VapC from Cyanophyceae is a tRNA(fMet)-specific endonuclease, a member of a well-known family of bacterial toxins that cut RNA.

Target sequence: MRGDLTRLLCIDTSVWIPYLVPEVYQLQARTLLTEALSLNLRLVSPAFAWAEVGSVLRKKTRLGVITTEEAQGFFEDFCELPIDYIEEEVIRTRTWEIAEQYGLSTLYDAAFLACAEITSAEFWTADAALVRQLTPRPVYLREIGEMNVVI

The site considered here was mostly helical, combining a patch of small polar and aliphatic residues with a helix rich in acidic side chains. The binder was a 90-residue minibinder with two main helices. All structures and binding outcomes described here were predicted by computer, and none was measured.

Starting binder sequence: LLPPNLTAAQQRLVLDILHDVEGAIHAYFRGKYDAKVAEVSASGLDDDVKDEKKDAAEKKYFGRAYAERREFKAALRAFAKGLSDENDAQ

On the target, the patch centered on T34, L37 and S38, while the acidic stretch ran from T67 through E69, E70, E76 and D77 to E80. Each candidate was made from the best design so far, called the parent, and compared with it. The first parent was the starting binder, which could not be placed on the target with confidence.

The first candidate changed A to L at position 8 and H to N at position 26, both in the first helix, and the calculation disfavored it. One edit added hydrophobic bulk and the other replaced a ring with a small amide. Neither parent nor candidate had a dependable pose, so contacts could not explain the difference.

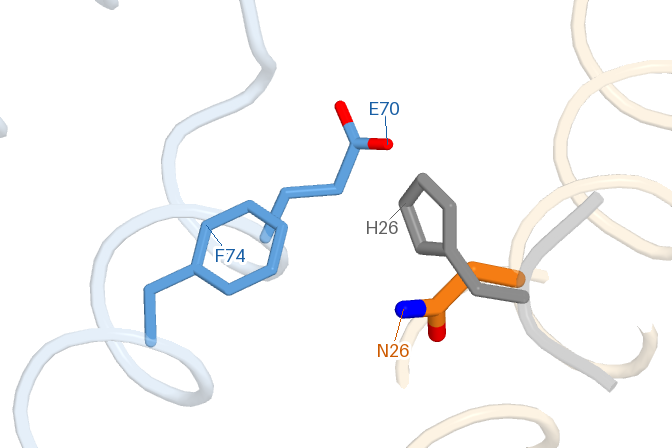
H to N at binder position 26, with the old side chain in gray, the new one in orange, and target E70 and F74 in blue. Dashes in these pictures mark polar contacts in a single prediction; the description keeps to bonds found in a majority of the models.

Changing R to H at position 12 and H to R at position 19 was also disfavored. The pair in effect moved a positive charge two turns along the first helix. The binder's placement remained uncertain, and the parent was kept.

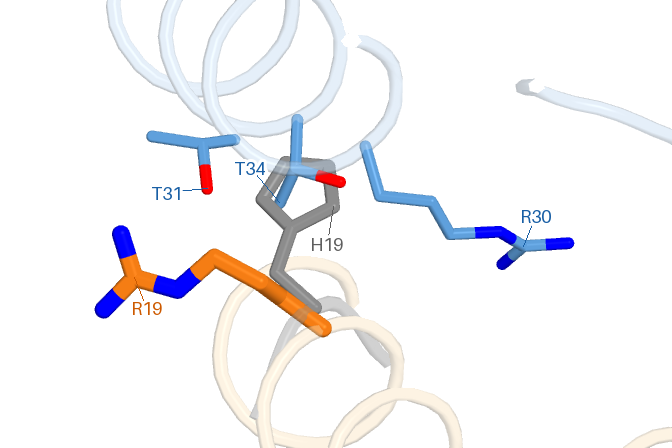
H to R at binder position 19 beside target R30, T31 and T34, with the old binder laid onto the new pose.

Next came R to N at position 30 with Y to T at position 33, which the calculation disfavored. Both edits shortened side chains late in the first helix, removing a charge and an aromatic ring. Again there was no reliable complex to interpret.

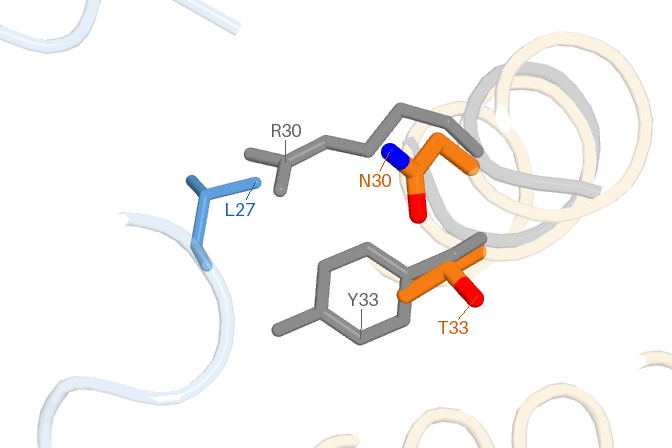
R to N at binder position 30 and Y to T at position 33 near target L27, with the old binder laid onto the new pose.

A candidate with Q to R at position 11 and E to R at position 58 was strongly favored by the calculation and became the parent. The binder now took up a well-defined pose. In its first helix, R11 lay against target S38 and hydrogen-bonded to that residue's backbone. In its second, R58 rested on target T67 and E69 and formed a salt bridge with E69. The original glutamate would probably have been repelled there, making charge reversal a plausible explanation, although the share of each edit could not be separated.

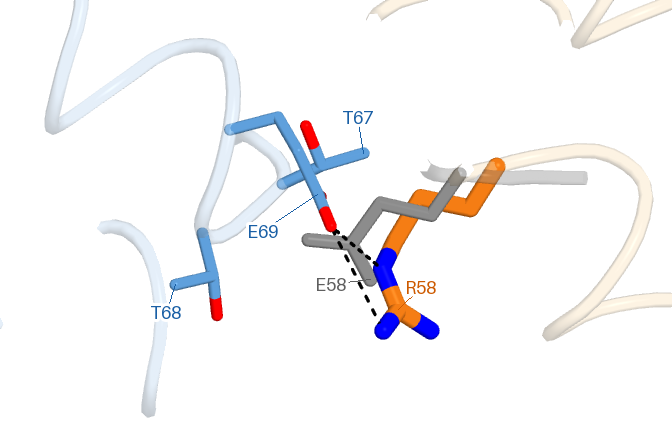
E to R at binder position 58, with target T67, T68 and E69.

The calculation was essentially indifferent to Y to F at position 66, in the second helix. The tyrosine had packed against target E76, whereas phenylalanine, lacking the hydroxyl, only grazed it. A salt bridge from binder R77 to target E80 also disappeared. Neither loss seemed to matter much in this parent, and the tyrosine stayed.

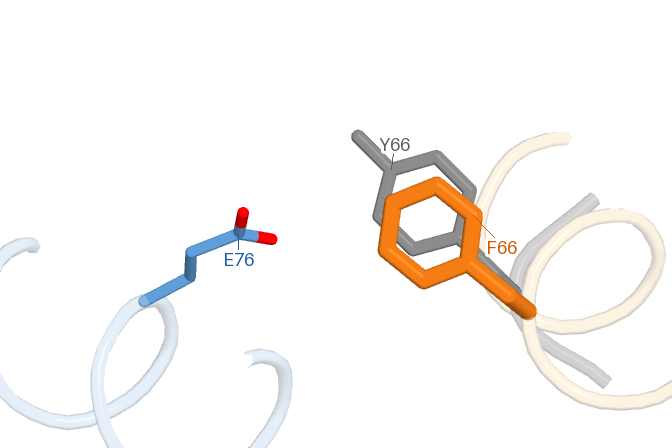
Y to F at binder position 66, next to target E76.

Pairing R to K at position 12 with L to D at position 45 left the prediction about level, and neither edit was kept. Binder R12 had leaned on target T34, while the lysine preserved the charge but only brushed T34 and S38. Position 45 sat in a binder loop and made no lasting target contact with either side chain.

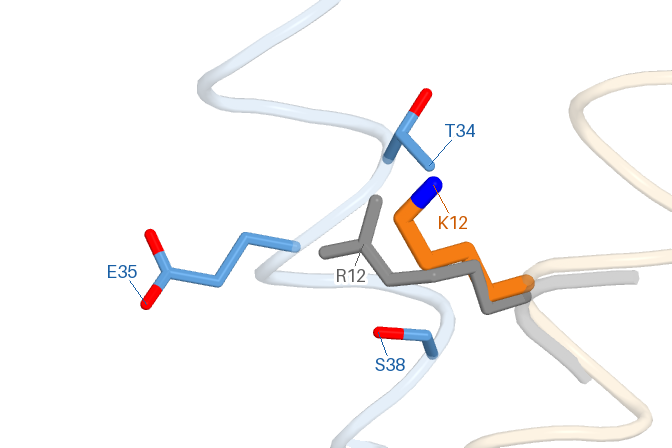
R to K at binder position 12, with target T34, E35 and S38.

The single edit F to M at position 62 was strongly favored and was carried forward. Both side chains reached from the second helix to target T67, E69 and E70. The visible gain lay one turn away, where binder Y66 now packed against target Q72 and G73 and hydrogen-bonded to Q72. A flexible methionine may have let the helix settle more closely than a rigid ring allowed. An edit can thus keep its own partners while changing those of a neighbor.

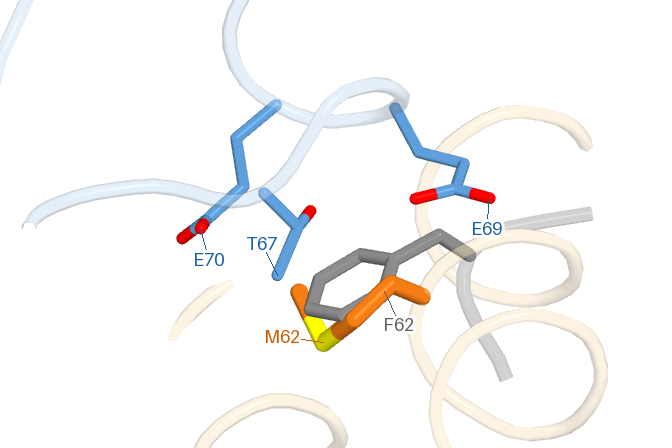
F to M at binder position 62, with target T67, E69 and E70.

With A to D at position 75, the candidate was neither favored nor disfavored, and the parent stood. Neither residue at this second-helix position engaged the target steadily, which probably explained why an extra negative charge was tolerated despite the acidic site.

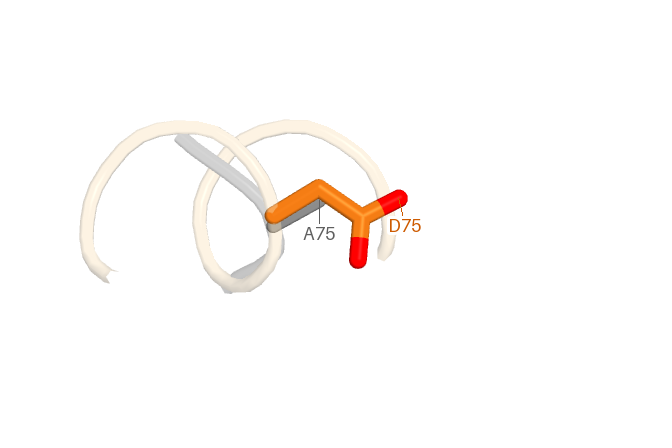
A to D at binder position 75, with no target residue near enough to be drawn.

The next candidate combined R to M at position 58 with R to F at position 69, and the calculation strongly disfavored it. In the parent, these second-helix arginines had formed salt bridges with target E69 and D77, respectively. With hydrophobic residues in their places, the binder no longer had a trustworthy pose. This suggested that charge pairing helped position the helix, without showing which arginine mattered more.

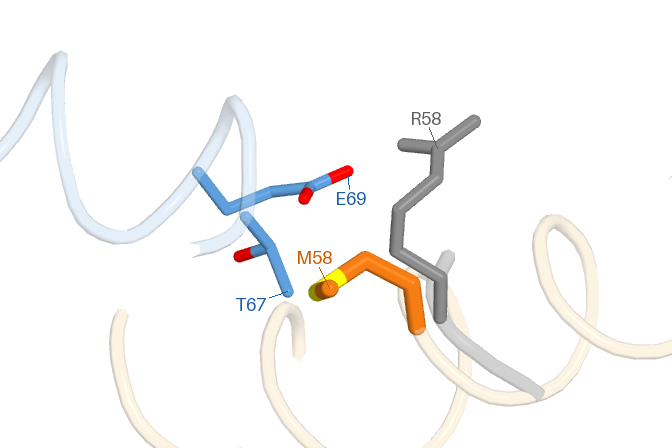
R to M at binder position 58 near target T67 and E69, with the candidate laid onto the parent's pose.

Changing R to Y at position 11 and Y to N at position 66 made little difference to the calculation. Binder Y11 lacked the arginine's hydrogen bond but packed against target L37 and S38. Binder N66 exchanged the tyrosine's contacts with target Q72, G73 and E76 for a hydrogen bond to the backbone of E69. Elsewhere, binder H26 reached target F74 and binder R70 paired with target E76, while binder L15 left target S38 and binder H19 lost its hydrogen bond to target T34. Gains and losses may have balanced, and the parent was retained.

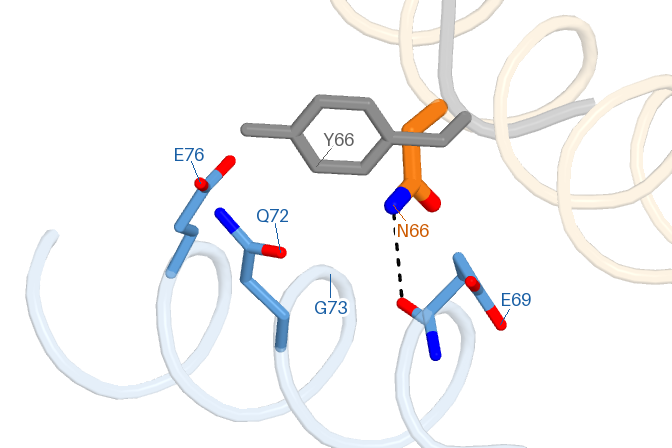
Y to N at binder position 66, with target E69, Q72, G73 and E76.

A candidate carrying L to R at position 15 and R to Y at position 69 was heavily disfavored. Binder L15, in the first helix, had nestled among target T34, L37 and S38, and binder R69 had paired with target D77. Neither replacement held a steady contact, and the binder adopted a different pose. Putting a charge into a packing position, removing one opposite an acid, or both could have been responsible.

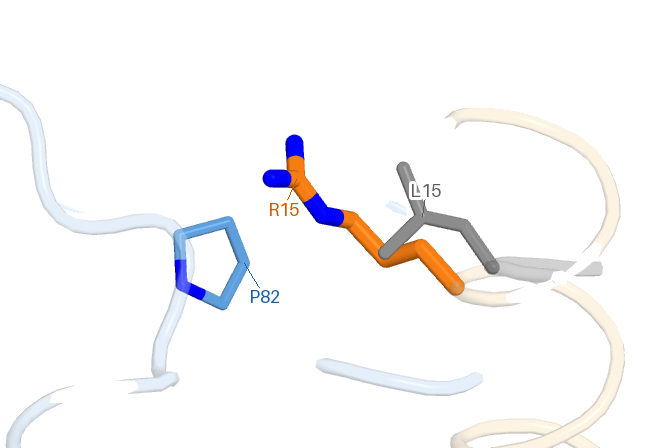
L to R at binder position 15 near target P82, with the old binder laid onto the new pose.

On its own, D to T at position 16 was strongly disfavored by the calculation. The aspartate had made only glancing contact with target T34, yet the threonine candidate could not be placed reliably. The contacts did not explain this. Threonine branches close to the backbone and tends to suit helices poorly, so a disturbed first helix was one possibility.

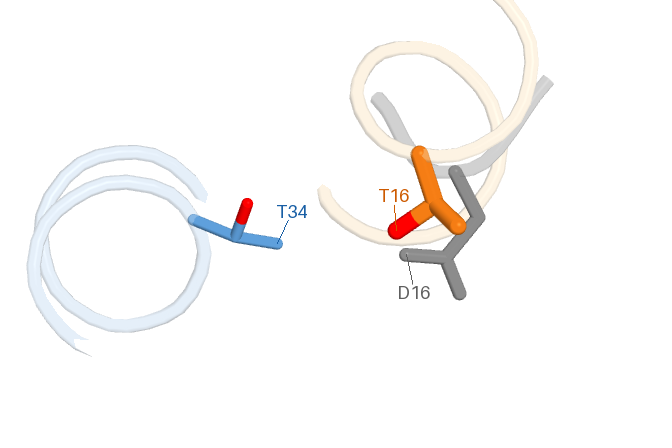
D to T at binder position 16 near target T34, with the candidate laid onto the parent's pose.

The edits K to Q at position 73 and R to K at position 77 were together disfavored by a wide margin. Late in the second helix, binder K73 had formed salt bridges with target D77 and E80, and binder R77 with E80. The neutral glutamine scarcely reached target D77, and the new lysine, shorter than arginine, found no stable partner. The pose shifted, separating binder L15 from target S38 and binder H26 from target E70. New salt bridges, from binder E22 to target R30 and binder R70 to target D77, apparently did not compensate.

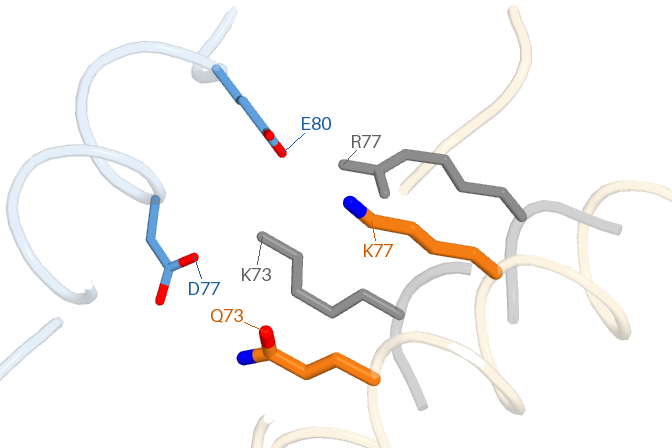
K to Q at binder position 73 and R to K at position 77, with target D77 and E80.

When Y to V at position 33 accompanied Y to F at position 66, the calculation strongly disfavored the result. Binder Y33 had rested on target T67, a contact the short valine did not maintain. Binder F66 still lay against target G73 and E76 but could not make the tyrosine's hydrogen bonds to Q72 and E76. Packing was also lost from binder H26 and R30 to target E70, and from binder R58 to target E69. Earlier tolerance at position 66 cast suspicion on position 33, though phenylalanine had been tested alone only before those hydrogen bonds formed.

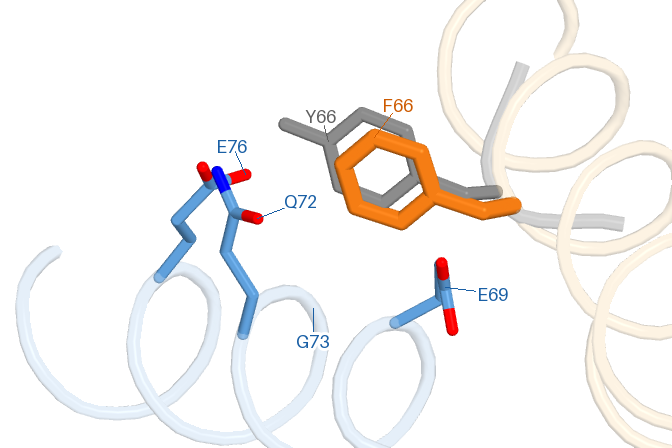
Y to F at binder position 66, with target E69, Q72, G73 and E76.

Another candidate, with A to H at position 8 and Y to L at position 33, was also strongly disfavored. Binder H8 packed against target S38 and L39, which alanine had only skimmed, and hydrogen-bonded to the S38 backbone. Binder L33, however, hardly met target T67, and binder R58 lost its packing and salt bridge with target E69. Binder R30 traded packing on target E70 for a hydrogen bond to the backbone of target V65. Disruption around position 33 plausibly outweighed the added contacts, although neither edit was tested alone.

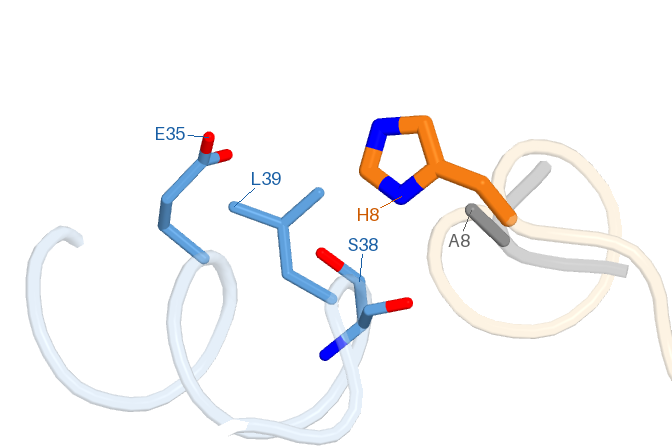
A to H at binder position 8, with target E35, S38 and L39.

Changing H to Y at position 26 and R to N at position 70 was favored by the calculation, and both edits were kept. Binder H26 had touched target P22 and E70, with a hydrogen bond to E70. The larger tyrosine lay against target E70 and F74, gaining an aromatic neighbor. Binder R70 had lacked a steady partner, and N70 only brushed target E76. Nearby, binder R69 gained a salt bridge with target E76, along with packing and a backbone hydrogen bond at G73. These gains seemed to outweigh lost packing of binder L15 on target S38 and binder R30 on target E70, and a lost hydrogen bond from binder H19 to target T34. The credit belonged to the pair of edits.

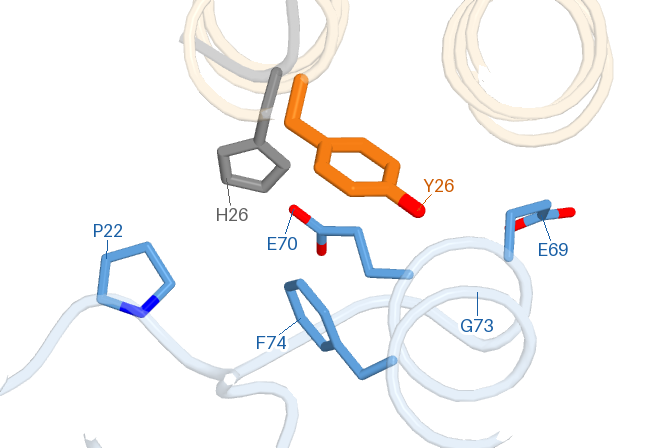
H to Y at binder position 26, with target P22, E69, E70, G73 and F74.

That candidate was the best of the series, strongly favored over the start and with a confidently predicted interface. It differed from the start by carrying R11, Y26, R58, M62 and N70.

Final binder sequence: LLPPNLTAAQRRLVLDILHDVEGAIYAYFRGKYDAKVAEVSASGLDDDVKDEKKDAARKKYMGRAYAERNEFKAALRAFAKGLSDENDAQ

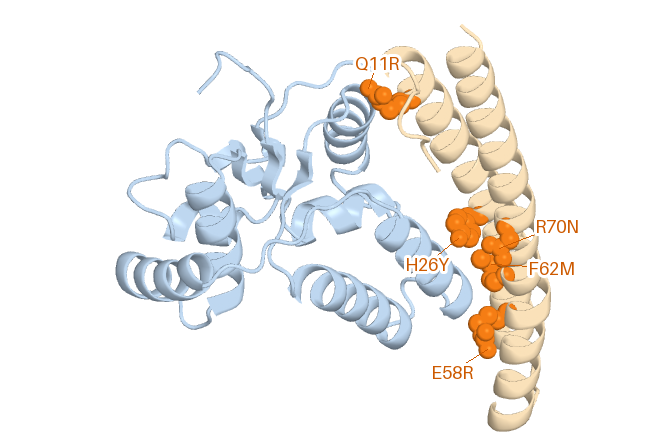
The whole final complex, with the target in pale blue, the binder in pale orange, and side chains that differ from the start as orange spheres.

Overall, the predictions favored a binder whose second helix laid long, positive side chains along the target's acidic helix. Binder R58 met target E69, binder R69 met target E76 and D77, binder K73 met target D77 and E80, and binder R77 also reached target E80. Among these charges, flexible methionine was preferred to phenylalanine at position 62, the only improvement traced to a single edit. Tyrosine at position 66 supplied packing and hydrogen bonds, although some candidates tolerated its replacement.

On the first helix, the favored designs had arginine at position 11 to reach the target backbone around S38, and leucine at position 15 against target T34 and L37. The best also set tyrosines at positions 26 and 33 against target F74 and T67, respectively. The predictions argued against replacing aspartate with threonine at position 16. On the less direct evidence of paired edits, they also argued against placing arginine at position 15 or 19, shrinking the aromatic side chain at position 33, or removing the positive charges that faced the target's acids.